# Designing a minibinder against GldH

The target is GldH, a gliding motility lipoprotein from Porphyromonas sp. The sequence used here may represent just one domain of the protein.

Target sequence: MTFLSACQFLGSSATSWTMIEVDAQTFAQGKKISELILVEQGHRSYKIDLLVLHNNDTEQMSAKLDLAVESIQGKEIYHTTVPIVFAEKPGLWQKFGLVSHEVNVRLANPIYIDNPGLYRFSFAQSKAKGIQGITLIGFKLQE

The starting binder is a helical miniprotein of 74 residues: SRAEVLAALERRVNEALERVKASGPSYEEAERIFFALYEAAVDILGGDLEAIREFFRIFKPVFRRLERWYEERQ

Folding the sequences together gives this model.
């Protein structure tokens, strides 16, 4: 699968989407996926928008994703568990597609970033409670 | 010039990848090498935000190739 670079080419501002292709099987087993983000302006808080794509192999109506953010010096500056609701009722996906379905989430807690620089955003599911069918995770920082 | 500095930094990033592939350190060691190189590059660029953006566009895909190389080797 080729890299989805279109969301990153406009200068890596906090308003650009970053998309990570996800191997649904290994992600369901707890494999961590991550991406580097250049944060150009510090001393501010950013809201986090999250996009999750899943296919029809997803049988649960909800899941939880762990998100961690660290500086490249290894300091974790943010950690949260994000509840994802795929459907309110069986078979009624939040946003219907024929074979691919979107879930959009605004995280409840913004991230405070004091220093501009390079940060690693990492996503994982619990090995015990990981769900099948997640194929893409996108995220965007917004002031 | 900015272009000459960026070209030199690009060469250093690509050379670092080749050295890592040849010597085969742990992923943690390779990561430290790359992040130290990134920090050194930012110092050389002296706070020139446009140059730093351009360097990040060079660095990120090479770092992704490093990650893939280790994933494939398991």
């Amino acid at each position: 699968m080729t890299f989805l670079s279109a969301c990153q080419f406009l200068g890596s501002s906090a308003t650009s989407w970053t998309m990570i292709e996800v191997d649904a099987q290994t992600f369901a087993q707890g494999k961590k996926i991550s991406e580097l983000i250049l944060v150009e302006q510090g001393h501010r808080s950013y809201k986090i928008d999250l996009l999750v794509l899943h296919n029809n192999d997803t049988e649960q109506m909800s899941a939880k994703l762990d998100l961690a953010v660290e500086s490249i010096q290894g300091k974790e500056i943010y950690h949260t568990t994000v509840p994802i609701v795929f459907a309110e009722k069986p078979g009624l996906w939040q946003k219907f597609g024929l074979v691919s379905h979107e879930v959009n989430v605004r995280l409840a807690n913004p991230i405070y970033i004091d220093n501009p620089g390079l940060y690693r955003f990492s996503f994982a599911q619990s090995k015990a409670k990981g769900i099948q069918g997640i194929t893409l995770i996108g995220f965007k920082l917004q002031e | 010039s900015r272009a000459e500095v960026l070209a030199a930094l690009e060469r250093r990033v690509n050379e670092a990848l080749e050295r890592v592939k040849a010597s085969g350190p742990s992923y943690e060691e390779a990561e430290r090498i790359f992040f130290a190189l990134y920090e050194a590059a930012v110092d050389i660029l002296g706070g020139d935000l446009e140059a730093i953006r351009e360097f990040f566009r060079i660095f990120k895909p090479v770092f992704r190739r490093l990650e893939r190389w280790y994933e494939e080797r398991q």

The site on the target includes the strand residues S34 to L38, L118 and R120, together with the loop residues K31, E40, I72 and Q73. The binder meets it with helices 2 and 3. All structures and outcomes here are computed, with binding judged from models of the complex and never measured.

Each mutant is made from the incumbent, meaning the best design so far, and compared with it. Mutations always refer to the binder.

## The polar rim of the site

How does the L49M mutant compare with the starting design in predicted affinity? It outperforms it. Position 49, on helix 3, rests against the target's E40 as either leucine or methionine. The differences lie elsewhere: the binder's I52 now meets target L38, while binder F59 eases away from target L36 and a salt bridge between binder E71 and target K31 disappears. The longer, more flexible methionine may let this end of the helix settle more snugly. L49M is carried forward in the new incumbent.

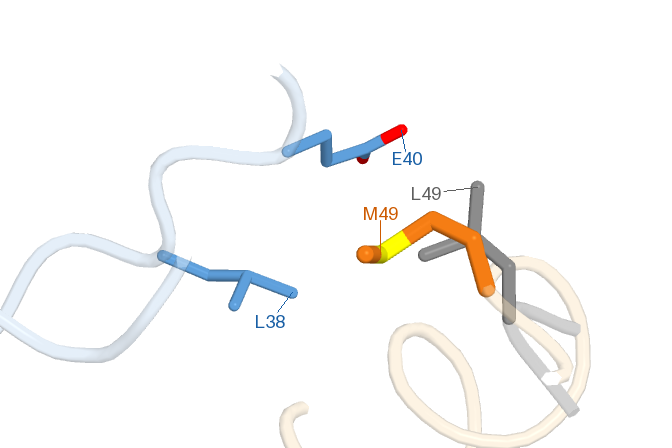
L49M near target L38 and E40, with the old side chain in gray, the new one in orange and target residues in blue. Each close-up shows one of several predicted models, with close polar atoms joined by dashes; some don't hold up in repeat predictions, and the text doesn't count them.

What does E39Q do to the modelled strength of the complex? Nothing notable, so the incumbent stays. E39, on helix 2, lies against the target's I72 and forms a hydrogen bond with Q73. Glutamine, similar in size but uncharged, only grazes the two residues. Neither the charge nor that hydrogen bond appears to contribute much.

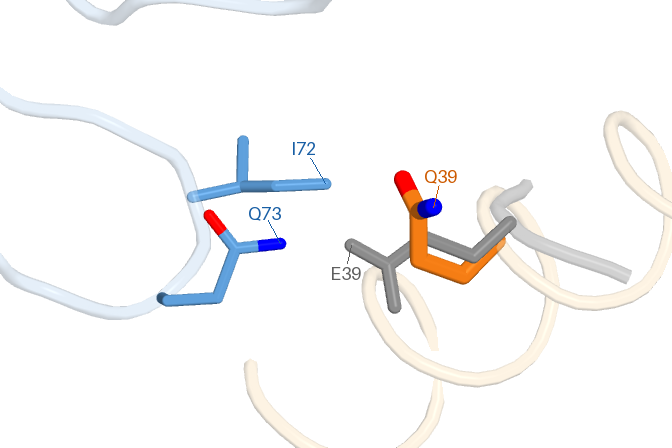
E39Q beside target I72 and Q73.

Can E39I and K60I together be regarded as beneficial for engaging the target? No, the pair is predicted to be detrimental and is dropped. I39 contacts the target's I72 and Q73 without the hydrogen bond, and binder Y38 also reaches I72. On helix 3, K60 forms a salt bridge with target E35 and a hydrogen bond to the backbone of L36, whereas isoleucine offers only nonpolar contact with L36. The binder's F56 also loses touch with target L36 and I37. Losing the lysine's polar links is a plausible cause, though this mutant alone cannot separate the two mutations.

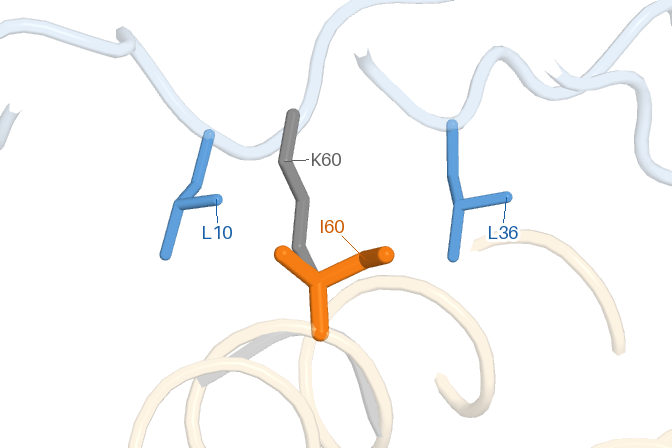
K60I with target L10 and L36, the old binder laid onto the new pose.

Does E31D weaken predicted binding? Yes, it does, and glutamate is retained. Both acids form a salt bridge from helix 2 to the target's R120, and the mutant even restores contact between binder F59 and target L36. The contacts therefore do not explain the loss. Aspartate is one methylene shorter and may reach the arginine with less favorable geometry.

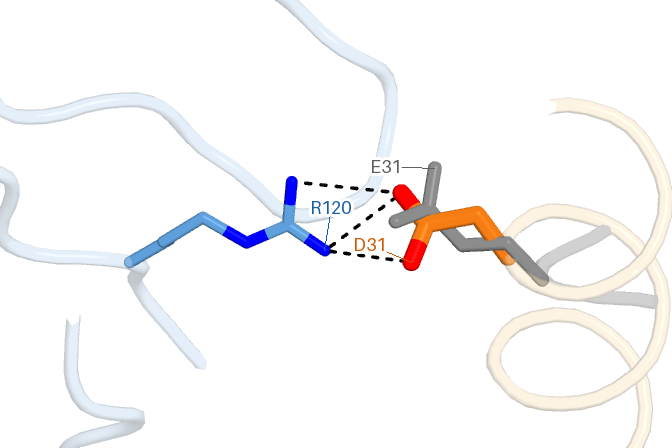
E31D facing target R120.

How does a mutant with E39Q and R53L compare with the incumbent? Its predicted affinity falls far short. Q39 keeps contact with the target's I72 but lacks the hydrogen bond to Q73. R53, on helix 3, lies along target E40 and pairs with its charge, while leucine contacts L38 instead. Binder M49 also leaves E40, and binder I52 leaves L38. Since E39Q alone makes little difference, R53L is the likely cause, perhaps because the salt bridge holds this part of the helix in place. Neither mutation is kept.

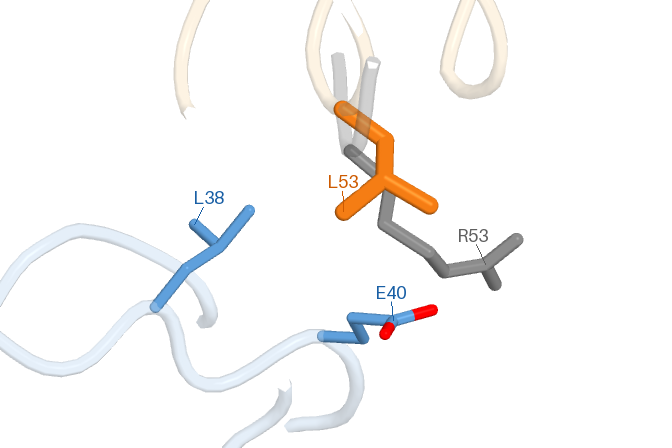
R53L near target L38 and E40.

What does E39I alone do to the computed strength of the complex? It leaves it about the same, and the incumbent is unchanged. Isoleucine trades the hydrogen bond to target Q73 for contact with both I72 and Q73. Binder Y38 gains contact with I72, and binder E71 pairs with target K31 again, without evident benefit. Position 39 thus accepts a modest nonpolar side chain, which points to K60I as the source of the earlier loss with E39I and K60I.

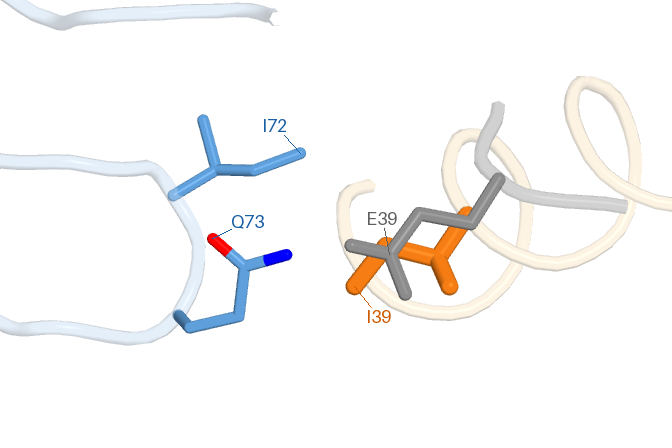
E39I beside target I72 and Q73.

## The scaffold and helix 3

Can A3P with P25G be regarded as beneficial? No, the pair is inconsequential for predicted binding and is not adopted. Position 3 is near the start of helix 1 and position 25 is in a loop, and neither has a lasting contact with the target before or after. Proline restricts a backbone and glycine frees it, but at these positions the changes seem not to reach the interface.

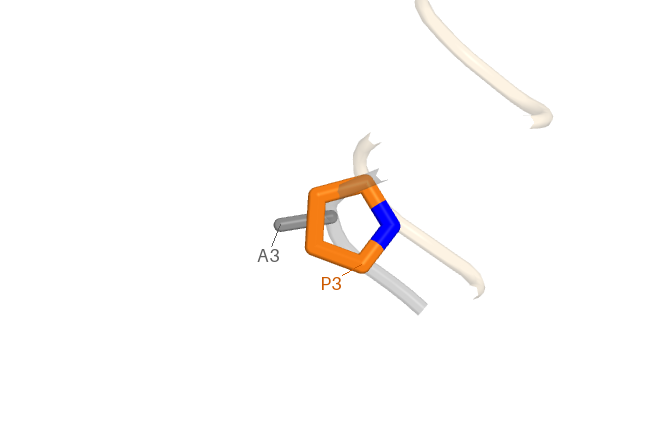
A3P, with no target residue close enough to be drawn.

Do F59S and F63A together weaken predicted binding? Yes, greatly, and both are rejected. In the incumbent these helix 3 phenylalanines lie by the target's L36, with F63 resting on it and F59 just brushing it and L118. The mutant cannot be placed on the target with confidence, so its contacts are unknown. Replacing two large rings with small side chains probably strips away hydrophobic cover and may loosen the binder's own fold. How the loss divides between them is unclear.

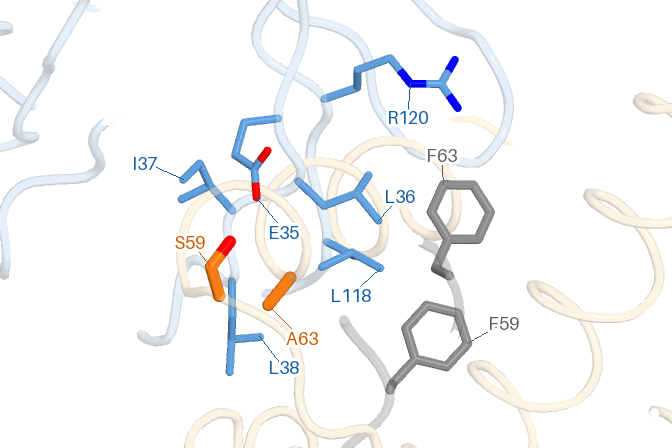
F59S and F63A laid onto the earlier design's pose, with target E35, L36, I37, L38, L118 and R120.

How does the R53N mutant compare with the incumbent in expected affinity? It falls well below it and is discarded. Asparagine contacts the target's L38 and forms a hydrogen bond with E40, but it is short and neutral, so the arginine's salt bridge is gone. Taken with the leucine mutant, this suggests that position 53 needs reach and positive charge, and that a hydrogen bond is a poor substitute.

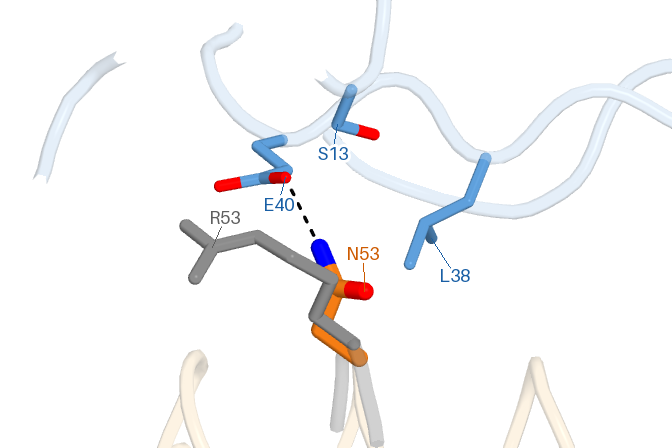
R53N with target S13, L38 and E40.

## Around the target's leucines

What do F35Y and M49L do to the modelled complex? They weaken it sharply, and neither is kept. F35, on helix 2, fits against the target's L36, I72 and R120. Tyrosine keeps the first two contacts and meets R120 through a hydrogen bond instead. L49 still lies against target E40, but binder I52 loses target L38. Returning to leucine undoes the earlier gain, so some loss is expected. The size of the drop suggests that the added hydroxyl is also unwelcome, although F35Y is not tested alone.

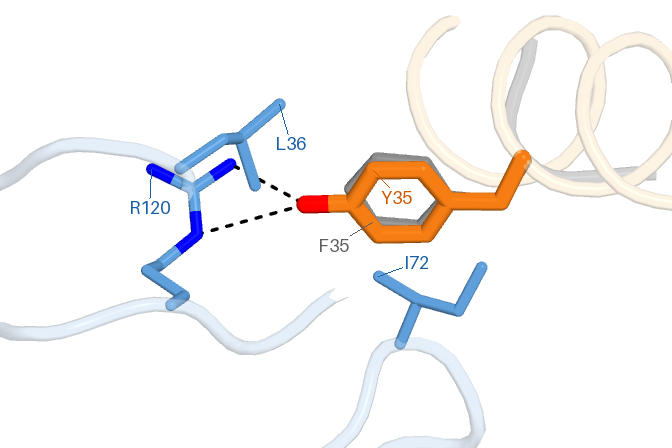
F35Y among target L36, I72 and R120.

Can I52M be regarded as beneficial for engaging the target? No, it is computed to be detrimental, and isoleucine stays. I52 sits against the target's L38 from helix 3, whereas methionine only skims it. New contacts from binder Y38 to target I72 and from binder E71 to target K31 do not compensate. The compact, branched isoleucine seems to fit this spot better than a flexible chain.

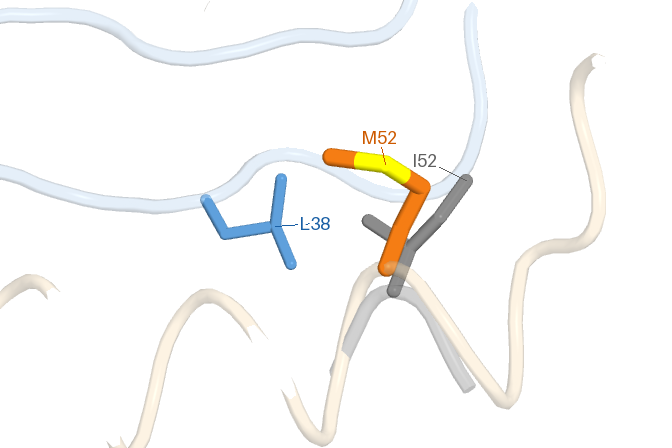
I52M beside target L38.

Do Y38I and F56M together weaken predicted binding? Yes, severely, so the incumbent stands. The binder's Y38, on helix 2, covers target L118, while F56, on helix 3, spans target L36, I37, L38 and L118. With both rings replaced, no reliable binding arrangement emerges. The new side chains are still hydrophobic, so ring size and shape probably matter here, but neither mutation can be singled out.

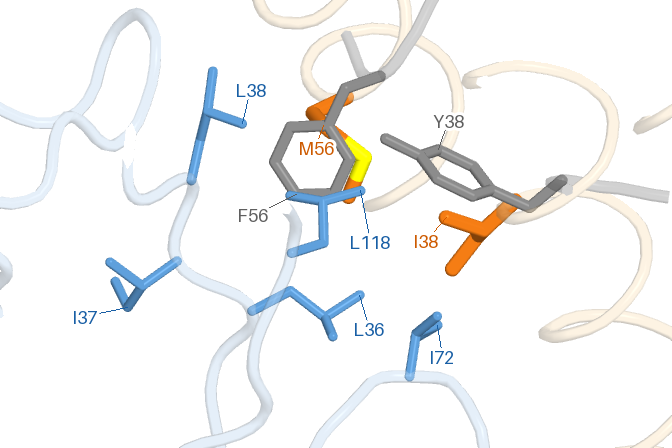
F56M and Y38I with target L36, I37, L38, I72 and L118.

How does the F35M mutant compare with the incumbent in predicted affinity? It falls short and is set aside. Methionine keeps contact with the target's L36 and I72 but loses R120. A flat phenyl ring can lie along an arginine side chain while also covering nonpolar neighbors, and the narrower methionine apparently cannot do both.

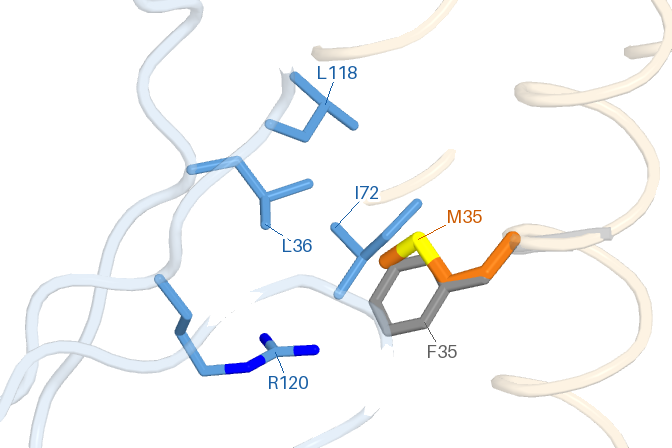
F35M with target L36, I72, L118 and R120.

What does F59L do to the predicted strength of the complex? It lowers it substantially, so phenylalanine remains. F59 makes only glancing contact with the target's L36 and L118, and leucine makes none that persists. Binder F56 also loses target I37, while binder Y38 gains target I72. These shifts seem small for so large a loss. One possibility is that F59 braces neighboring binder side chains, including F56 a helical turn away.

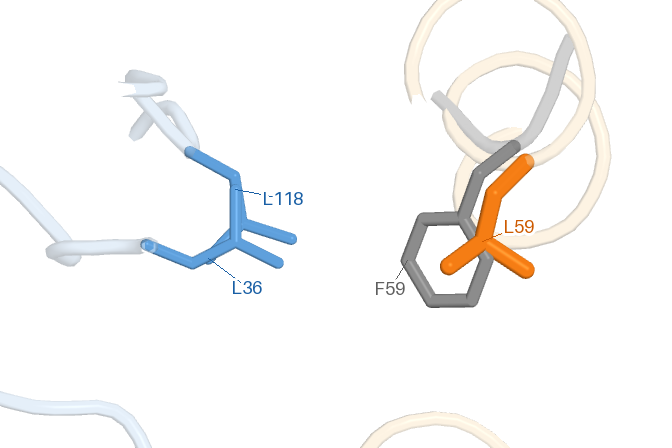
F59L near target L36 and L118.

Can F35Y with M49P be regarded as beneficial? No, the pair is predicted to be highly detrimental and is not carried forward. Y35 touches the target's L36 and I72 but this time misses R120. P49 gives up the methionine's contact with target E40, and proline, lacking a backbone NH, may also distort helix 3. Either mutation could be responsible. Both mutants containing Y35 fare poorly, but both also replace M49.

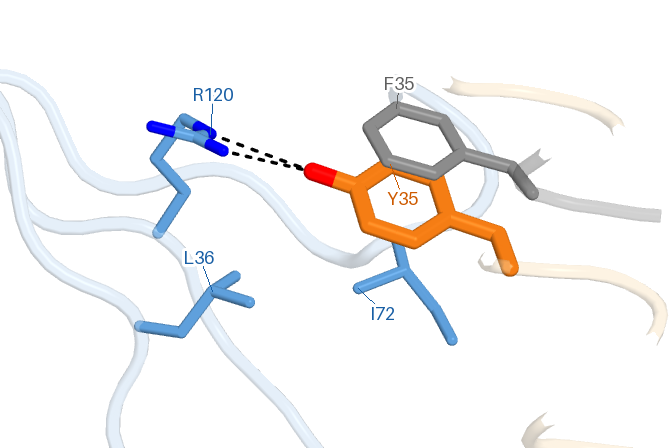
F35Y with target L36, I72 and R120.

## The target strand and its flanking loops

Do P25I and F56Y together weaken predicted binding? No, they strengthen it. Loop position 25 stays clear of the target with either residue. Y56 keeps the phenylalanine's contacts with target L36, I37, L38 and L118, and adds a hydrogen bond to the backbone of L36. Binder E71 also regains its salt bridge with target K31. A hydroxyl that satisfies a backbone group without sacrificing ring contact is an attractive explanation, but an indirect contribution from P25I cannot be excluded. Both mutations join L49M in the new incumbent.

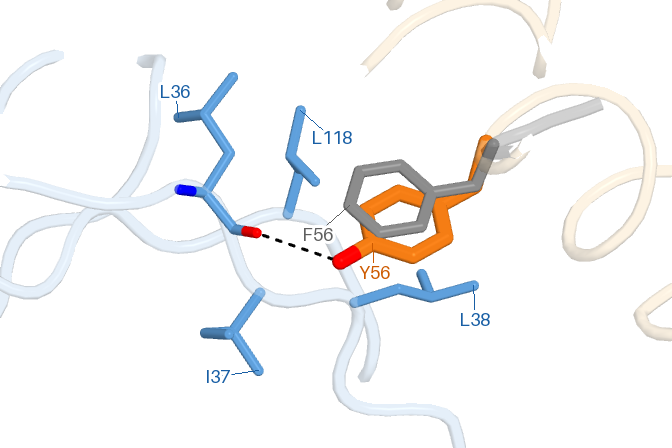
F56Y against target L36, I37, L38 and L118.

How does the E39Y mutant compare with this incumbent in modelled affinity? It falls far short and is rejected. Here E39 touches the target's Q73 and forms a hydrogen bond with it. Tyrosine does both and also contacts I72, so no lost contact accounts for the result. Because glutamine and isoleucine are tolerated in the earlier incumbent, the bulk of the ring may be the problem beside this target loop.

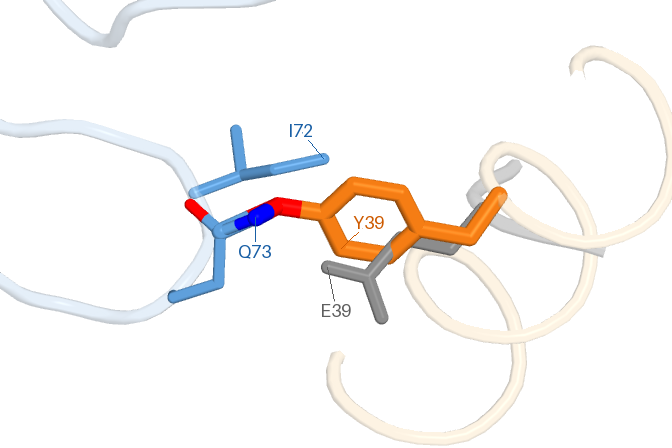
E39Y beside target I72 and Q73.

What does F63L do to the computed strength of the complex? It weakens it, and F63 is retained. The phenylalanine rests on the target's L36, which leucine scarcely reaches. The smaller side chain probably leaves this part of the hydrophobic patch less well covered, consistent with the loss when F63A accompanies F59S.

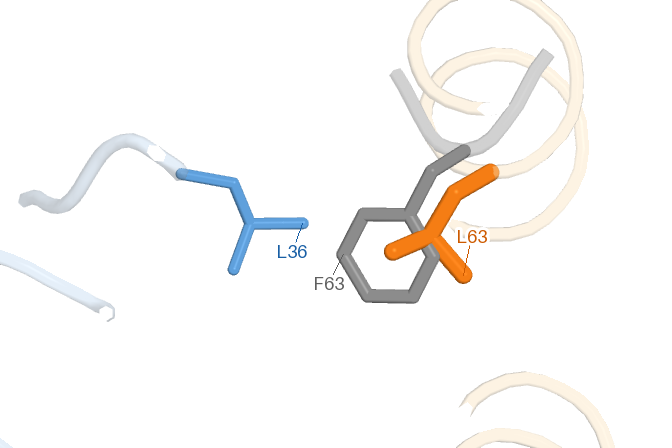
F63L near target L36.

Can R53N be regarded as beneficial now that I25 and Y56 are present? No, it is again predicted to be strongly detrimental, and arginine stays. R53 forms a salt bridge with the target's E40 in the incumbent, while the mutant yields no trustworthy model of the bound state. The improved design seems to depend on this charge pair too.

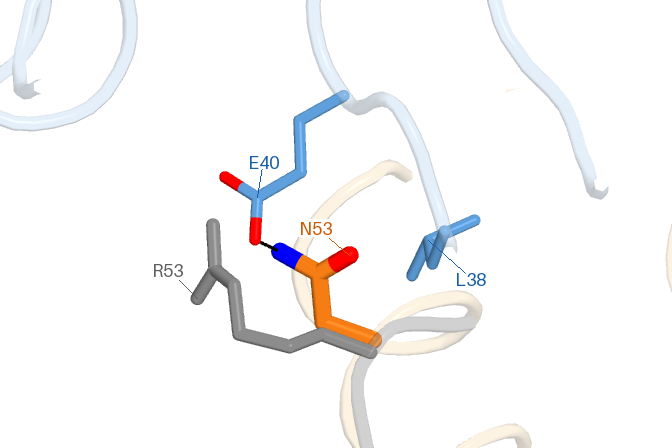
R53N with target L38 and E40.

## What GldH asks of a binder

The best design overall carries P25I, L49M and F56Y. It is predicted to bind far better than the starting design, and its interface is modelled with confidence.

Final sequence: SRAEVLAALERRVNEALERVKASGISYEEAERIFFALYEAAVDILGGDMEAIREFYRIFKPVFRRLERWYEERQ

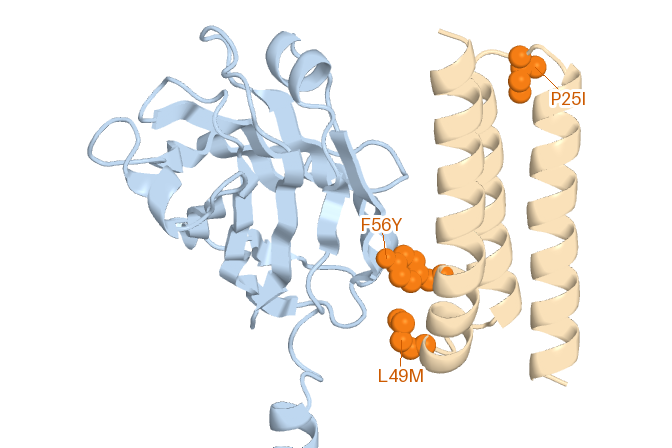
The final complex, with the target in pale blue, the binder in pale orange and the side chains that differ from the start as orange spheres.

The predictions favor aromatic side chains over the hydrophobic patch formed by target L36, L38, I72 and L118. On the binder, that means phenylalanine at 35, 59 and 63, and tyrosine at 38 and 56, although the evidence for those tyrosines comes only from paired mutations. Y56 can both cover the strand and form a hydrogen bond with its backbone. Nearby, the models prefer isoleucine at 52 against target L38 and methionine at 49 against target E40.

Around the patch, the predictions favor long side chains with complementary charges. The clearest case is binder R53 with target E40, followed by binder E31 with target R120 and, less directly, binder K60 with target E35. Binder R64 also pairs with E35 but is untested, and the salt bridge from binder E71 to target K31 comes and goes without tracking the outcome.

Position 39 tolerates medium-sized polar or nonpolar residues, and positions 3 and 25 appear permissive. The changes to avoid, according to these models, are replacing the aromatic rings with smaller or more flexible side chains, shortening or neutralizing the charged partners, putting a bulky ring at 39, and probably introducing tyrosine at 35 or proline at 49.